Edits to a minibinder against holo-[acyl-carrier-protein] synthase

The target is bacterial holo-[acyl-carrier-protein] synthase.

Target sequence: MVKGVGIDIVSVKRIEKILNTYGYRFIKRILSDSELKELEKKGNTAEFLAGRFAVKEAITKTLDKATPFNQIEIIYNENSKPMVRNFPDIFISISHEKDFAIAVAIRVKI

Starting binder, the first template: MLTPEERERRREAVFAKAERKAAKYVPGLSPAEVRRKAEAFLLDVDLEDPEDADDDVQAFIYDLAVLYGDGSPERLAAIRADR

A model of the two together, with the target as the first chain:
Amino acid sequence: MVKGVGIDIVSVKRIEKILNTYGYRFIKRILSDSELKELEKKGNTAEFLAGRFAVKEAITKTLDKATPFNQIEIIYNENSKPMVRNFPDIFISISHEKDFAIAVAIRVKI
Amino acid sequence: MLTPEERERRREAVFAKAERKAAKYVPGLSPAEVRRKAEAFLLDVDLEDPEDADDDVQAFIYDLAVLYGDGSPERLAAIRADR
């Protein structure tokens, strides 16, 4: 049974503008420690952050209680599918298009 | 070292400041949306370093204005000037 659905879309260009001004503070507020290490391996910081911002916004729309974004950890399983660590009841998907990232989160009863 | 009461008081002040500035600079976001986003970004600010906490609030308001505002260079500059 679906308990909640969240969706969000994020402009990569708007993320780039933030990175040019308050980049470190923004990154620190969005990413967990493990995700910070993952970012170091990526070639496009703004695109990566847009995806993570979008999916964490989508996730928080399904939650009943406030959770800081940097405490929401996105990991990948052996099939390279994104998952939310410690939230087995939340399923996510992230998609990128040139100037935007879009994400969906579906929370179910277990 | 702050007492639990002092920490709560300072946390509420941080959130109140963020909400006041968001109402001024990002009027397109509802108070409920602002509160949810403040909880996502500001819940773990360093309450023992008020100057750094103020810098976090300023960055938060700038980020909201960039993400959800009209992109006006004048508004963004006003946010940065409003210490």
């Amino acid at each position: 049974m679906v308990k909640g659905v969240g969706i969000d879309i994020v402009s990569v260009k708007r993320i780039e503008k933030i990175l040019n001004t308050y980049g470190y503070r923004f990154i620190k507020r969005i990413l967990s420690d493990s995700e910070l290490k993952e970012l170091e391996k990526k070639g496009n910081t703004a695109e990566f952050l847009a995806g993570r911002f979008a999916v964490k916004e989508a996730i928080t729309k399904t939650l009943d209680k406030a959770t800081p974004f940097n405490q929401i950890e996105i990991i990948y399983n052996e099939n390279s599918k994104p998952m939310v660590r410690n939230f087995p009841d939340i399923f996510i998907s992230i998609s990128h298009e040139k100037d935007f990232a879009i994400a969906v989160a579906i929370r179910v009863k277990i | 070292m702050l007492t639990p009461e002092e920490r709560e008081r300072r946390r509420e002040a941080v959130f109140a400041k963020a909400e006041r500035k968001a109402a001024k600079y990002v009027p397109g976001l509802s108070p409920a949306e602002v509160r949810r986003k403040a909880e996502a970004f500001l819940l773990d600010v360093d309450l023992e370093d008020p100057e750094d906490a103020d810098d976090d609030v300023q960055a938060f308001i700038y980020d909201l204005a960039v993400l959800y505002g009209d992109g006006s260079p004048e508004r963004l500059a006003a946010i940065r000037a409003d210490r």

All structures and binding effects here are model predictions, not experimental findings.

Round 1 makes p.Ala40Leu + p.Phe41Tyr + p.Leu43Val. In the binder's second helix, Ala40 meets the target's Phe69, and Phe41 lies against its Phe26, Arg29, Ile30, Phe53 and Phe69. Loop residue Leu43 rests on target Pro68. The variant is predicted to bind better and becomes the template. Leu40 also reaches the target's Thr60 and Ala66, Tyr41 leaves Phe26 and Arg29, and Val43 adds a backbone hydrogen bond to Arg29. Leucine's wider coverage may help, but no edit is isolated.

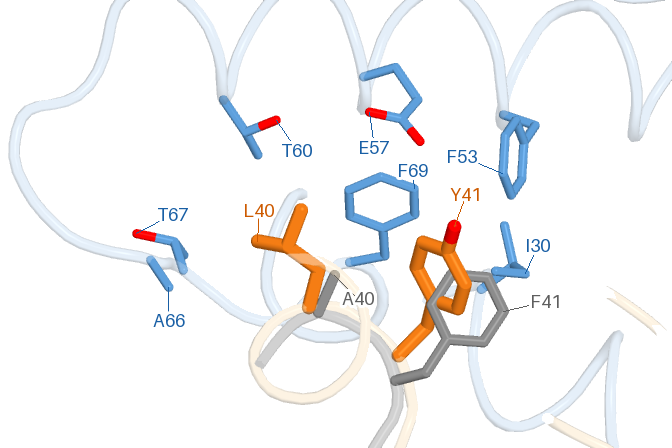
The p.Phe41Tyr and p.Ala40Leu edits near target Ile30, Phe53, Thr60 and Phe69, with old side chains gray, new ones orange and target residues blue. In every panel, a dashed line is a polar contact in that particular model; the text follows the consensus of the predictions, so the two can differ.

Round 2 makes p.Leu40Ala + p.Tyr41Phe + p.Val43Ala, where the template touches the target's Phe69 and Pro68 and their neighbors. The predicted effect on binding is strongly negative. Ala40 gives up the target's Thr60 and Ala66, Phe41 keeps the tyrosine's partners, and Ala43 loses the bond to Arg29. Two alanines probably leave this surface poorly covered.

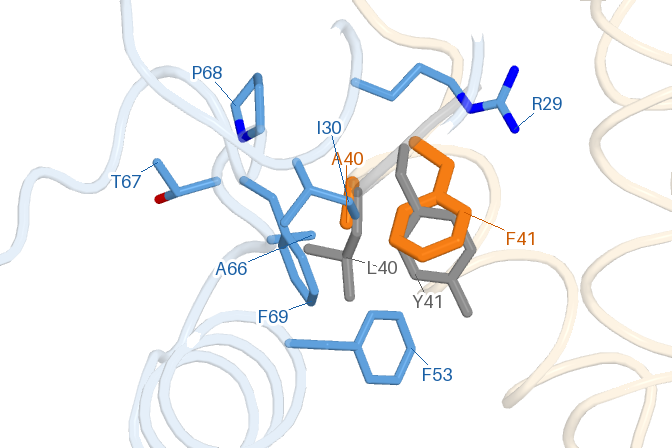
The p.Leu40Ala and p.Tyr41Phe edits near target Ile30, Phe53, Ala66 and Phe69.

Round 3 makes p.Leu40Ala + p.Tyr41Phe + p.Asp44Asn + p.Asp63Ser. Leu40 and Tyr41 share the target's Phe69, loop residue Asp44 hydrogen-bonds to its Asn70, and Asp63 in the third helix sits against its Ile18. The variant is expected to gain affinity and becomes the template. Asn44 bonds to the target's Arg29 and Asn70 and touches Pro68, Ser63 meets Ile18 and Phe26, and Phe41 returns to Phe26 and Arg29. Removing a charge beside nonpolar side chains plausibly helps at 63. Since Ala40 and Phe41 are acceptable here, suspicion for round 2 shifts toward Ala43.

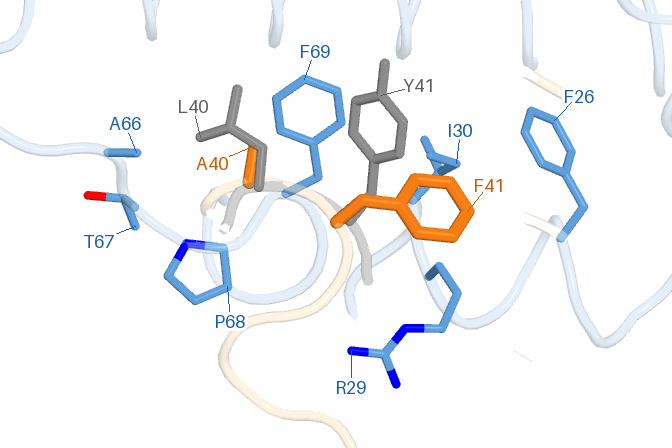
The p.Tyr41Phe and p.Leu40Ala edits near target Phe26, Arg29, Ile30 and Phe69.

Round 4 makes p.Gln58Asn + p.Ser63Met + p.Leu67Met, all in the third helix. Gln58 grazes the target's Tyr22, Ser63 meets its Ile18 and Phe26, and Leu67 contacts its Arg14, Ile18 and Phe53. Introducing these edits lowers the predicted affinity. Met63 adds the target's Phe53 and Met67 reaches Val10 and Ile15, but the backbone bond to Arg14 disappears, as does binder Asn44's bond to Arg29. The longer side chains may push the binder out of position.

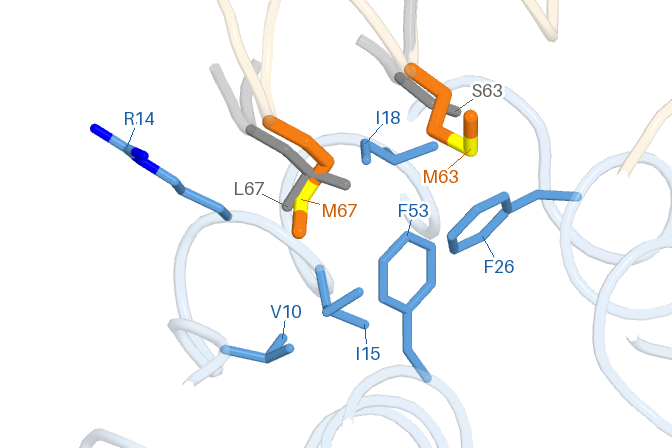
The p.Leu67Met and p.Ser63Met edits near target Val10, Arg14, Ile18 and Phe53.

Round 5 makes p.Val43Trp + p.Asn44Leu + p.Tyr62Trp + p.Ser63Phe. Val43 touches the target's Pro68, Asn44 bonds to its Arg29 and Asn70, Tyr62 bonds to its Thr21, and Ser63 faces its Ile18 and Phe26. Per the model, binding moves sharply downward. The new rings find partners, but Leu44 and Trp62 lose their predecessors' hydrogen bonds, and binder Asp52 loses its salt bridge to target Lys28. Added bulk seems a poor trade for these polar links.

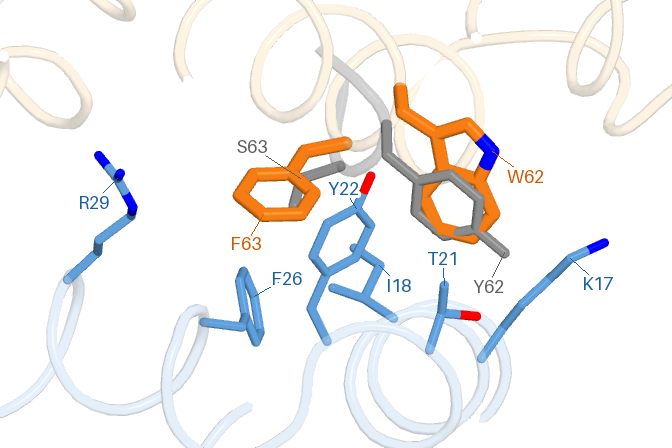
The p.Tyr62Trp and p.Ser63Phe edits near target Ile18, Thr21, Tyr22 and Phe26.

Round 6 makes p.Glu39Met + p.Asn44Tyr + p.Gln58Lys. Glu39 brushes the target's Ala66 and Pro68, Gln58 brushes its Tyr22, and Asn44 links its Arg29 and Asn70. The variant is predicted to bind far worse. The model cannot place it reliably, so its contacts offer no explanation, though a tyrosine might not fit where asparagine does.

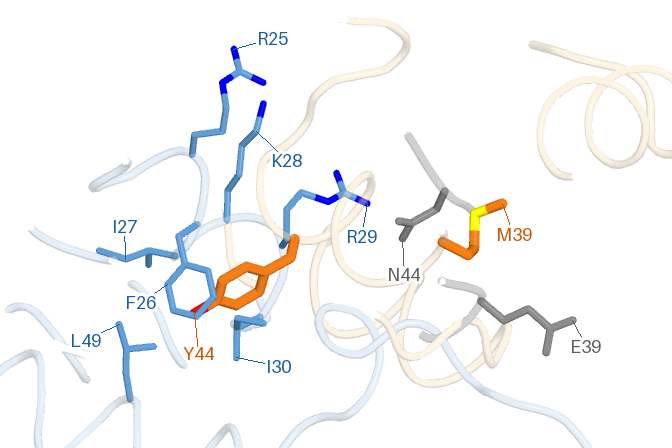
The p.Asn44Tyr and p.Glu39Met edits, laid onto the template's pose, near target Arg25, Lys28 and Arg29.

Round 7 makes p.Asn44Asp + p.Asp56Trp + p.Arg80Lys. Asn44 bonds to the target's Arg29 and Asn70, Asp56 in the third helix forms salt bridges with its Arg25 and Arg29, and Arg80 in the fourth rests on its Thr21. The computed effect on binding is strongly negative. Asp44 and Lys80 keep only faint contact, Trp56 merely leans on the target's Arg29, and binder Asp52 parts from Arg25. Lost charge pairing at this basic patch is a likely contributor.

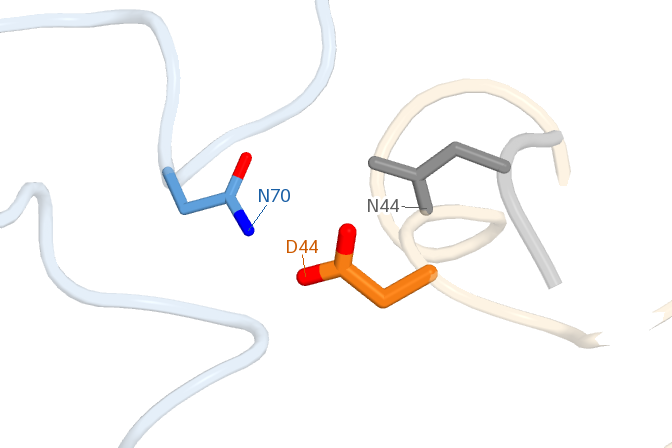
The p.Asn44Asp edit near target Asn70, with the old binder laid onto the new pose.

Round 8 makes p.Arg36Glu + p.Tyr62Ala + p.Val66Ile + p.Arg80Gln. Arg36 in the second helix grazes the target's Ala66, Tyr62 and Arg80 touch its Thr21, and Val66 in the third helix lies on its Arg14, Lys17 and Ile18. The variant is expected to lose affinity. Glu36 reaches the target's Thr60 and Ile66 keeps valine's partners, but Ala62 and Gln80 both abandon Thr21. Losing tyrosine's ring and hydrogen bond may be the main cost.

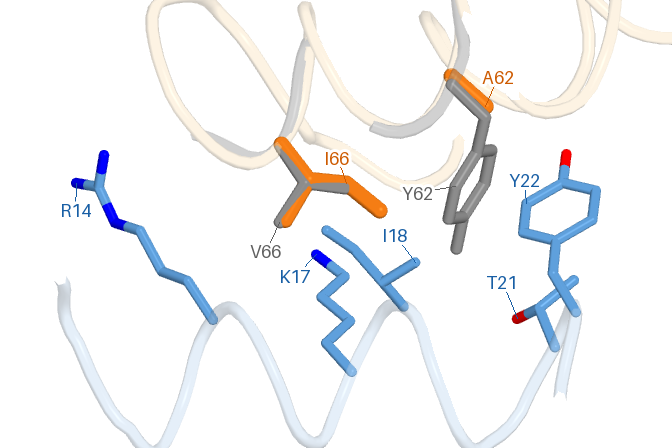
The p.Val66Ile and p.Tyr62Ala edits near target Arg14, Ile18, Thr21 and Tyr22.

Round 9 makes p.Val57Ile at a third-helix position with no stable target contact. Introducing it leaves predicted affinity about the same, and the template stays. Isoleucine also stays clear of the target, so its extra carbon presumably has nothing to offer.

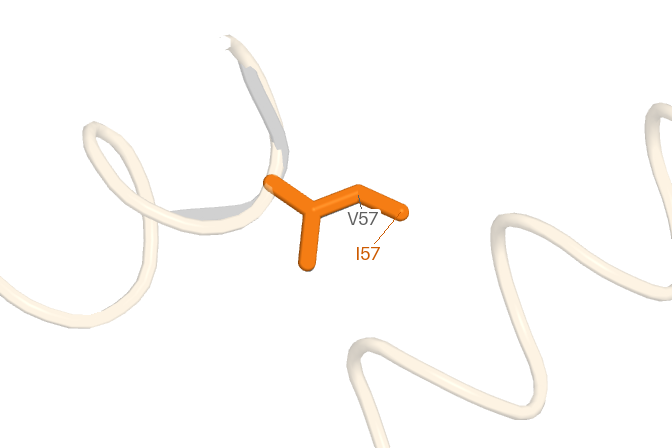
The p.Val57Ile edit, with no target residue close enough to draw.

Round 10 makes p.Arg11Leu in the first helix, where arginine has no lasting contact with the target. Per the model, binding moves neither up nor down, and the edit is dropped. Leucine finds no partner either, which probably explains why the lost charge matters little.

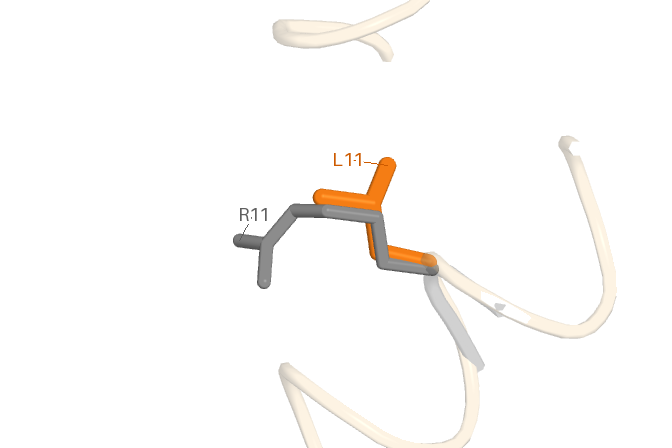
The p.Arg11Leu edit, with no target residue nearby.

Round 11 makes p.Arg36Leu, replacing a side chain that skims the target's Ala66. The variant is predicted to bind about as well and is not kept. Leu36 settles on the target's Thr60 and Ala66 while binder Asn44 leaves Pro68, so gain and loss may cancel.

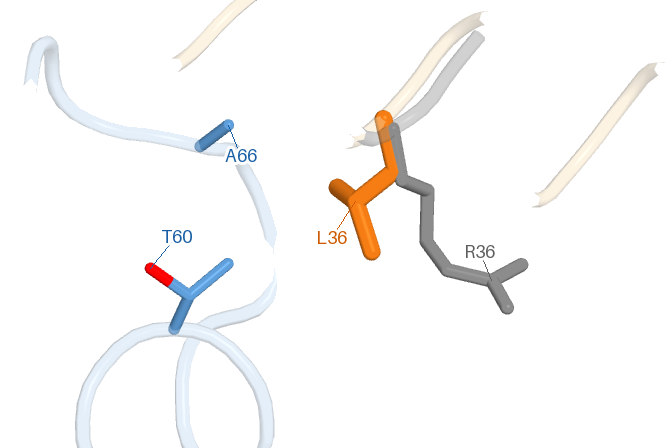
The p.Arg36Leu edit near target Thr60 and Ala66.

Round 12 makes p.Val43Leu in the loop that rests on the target's Pro68. The predicted effect on binding is positive, and this variant becomes the template. Leu43 spans the target's Pro68 and Ala66, and binder Glu39 also closes on Ala66. Leucine's extra reach appears to suit this small nonpolar surface, which suggests that round 1 improved despite its valine.

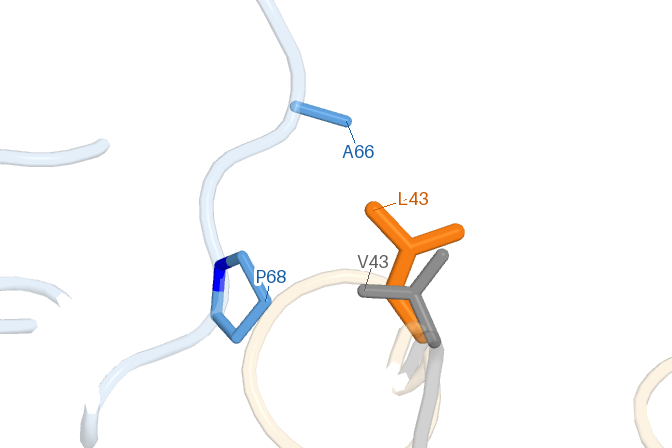
The p.Val43Leu edit near target Ala66 and Pro68.

Round 13 makes p.Glu39Asp, shortening the second-helix residue that lies against the target's Ala66. The variant is expected to keep roughly the template's affinity and is set aside. Asp39 preserves both the charge and the contact, so length seems unimportant here.

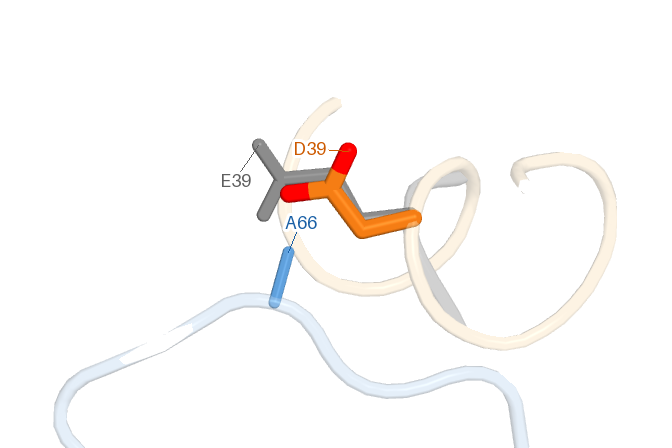
The p.Glu39Asp edit near target Ala66.

Round 14 makes p.Tyr68Val in the third helix, where tyrosine only grazes the target's Arg14, Phe53 and Glu57. Introducing it keeps predicted affinity about level, and the template stands. Val68 has no stable contact, while binder Leu67 moves against target Arg14. The ring apparently contributes little.

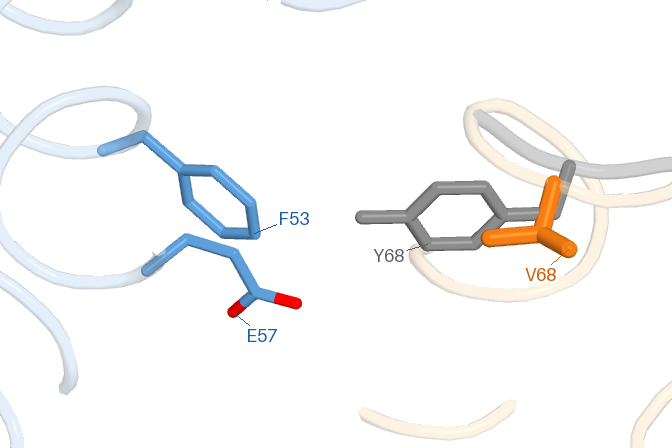
The p.Tyr68Val edit near target Phe53 and Glu57.

Round 15 makes p.Lys37Met + p.Glu39Thr + p.Leu42Lys in the second helix. Lys37 forms a salt bridge with the target's Glu57, Glu39 touches its Ala66, and Leu42 skims its Arg29. Per the model, binding moves steeply downward. Met37 trades the bridge for the target's Phe69, Thr39 stays on Ala66, and Lys42 takes up Arg29 and Pro68, while binder Leu43 loses both Ala66 and Pro68. The broken charge pair and the disturbed loop could each be responsible.

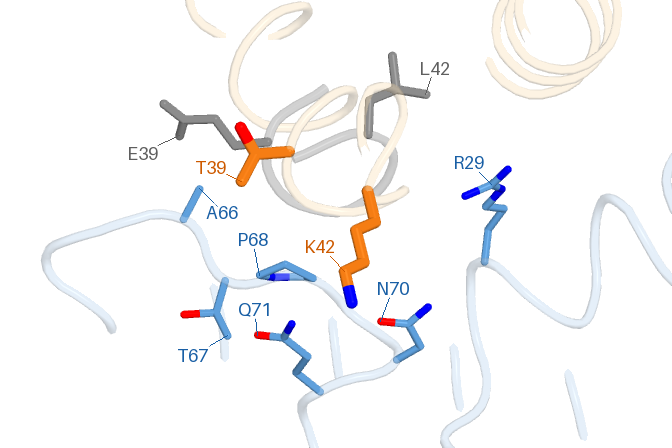
The p.Glu39Thr and p.Leu42Lys edits near target Arg29, Ala66 and Pro68.

Round 16 makes p.Arg80Gln, where arginine rests on the target's Thr21. The variant is predicted to bind about as well and is not adopted. Gln80 only brushes the target's Thr21 and Tyr22, and binder Asp56 loses a bridge to Lys28, apparently at little cost. This points to the other edits as the source of round 8's decline.

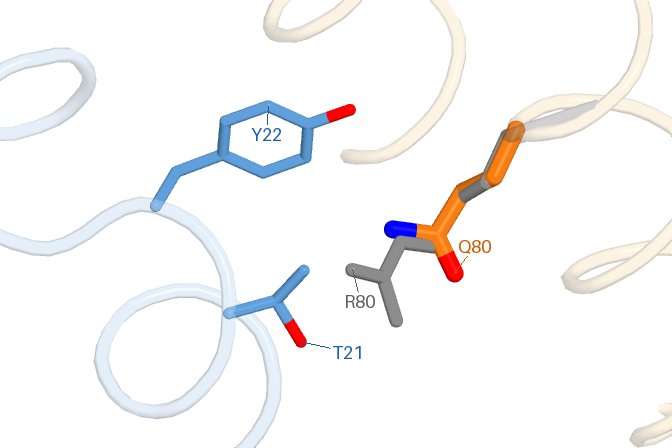
The p.Arg80Gln edit near target Thr21 and Tyr22.

The best design is the template from round 12: MLTPEERERRREAVFAKAERKAAKYVPGLSPAEVRRKAEAFLLNVDLEDPEDADDDVQAFIYSLAVLYGDGSPERLAAIRADR

It has a confidently modelled interface and is predicted to bind far better than the start. Positions 40, 41 and 43 have returned to their original residues, so the net gain belongs to p.Asp44Asn + p.Asp63Ser, though neither is tested alone.

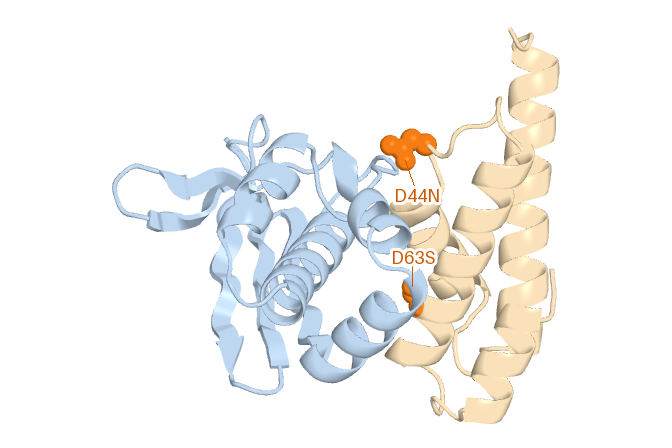
The final complex, with the target pale blue, the binder pale orange and side chains that differ from the start as orange spheres.

The predictions favor a binder that fits the target's nonpolar surfaces closely. Ala40 lies on the target's Phe69, Phe41 on Phe26 and Ile30, and Val66 and Leu67 on Ile18. Leu43 covers the target's Ala66 and Pro68, and is the only improvement shown by a single edit. Small, uncharged Ser63 appears to suit the space beside the target's Ile18 and Phe26.

They also favor matched polar partners: Asn44 for the target's Arg29 and Asn70, Tyr62 for Thr21, Lys37 for Glu57, and aspartates at 52, 55 and 56 for the basic patch of Arg25, Lys28 and Arg29. Binder positions 11, 36, 39, 57, 68 and 80 tolerate the single edits tried. On the evidence of combined edits, the changes to avoid are bulky residues at 44 or 63, alanine or tryptophan at 43, and trading the salt bridges at 37 or 56 for nonpolar contact.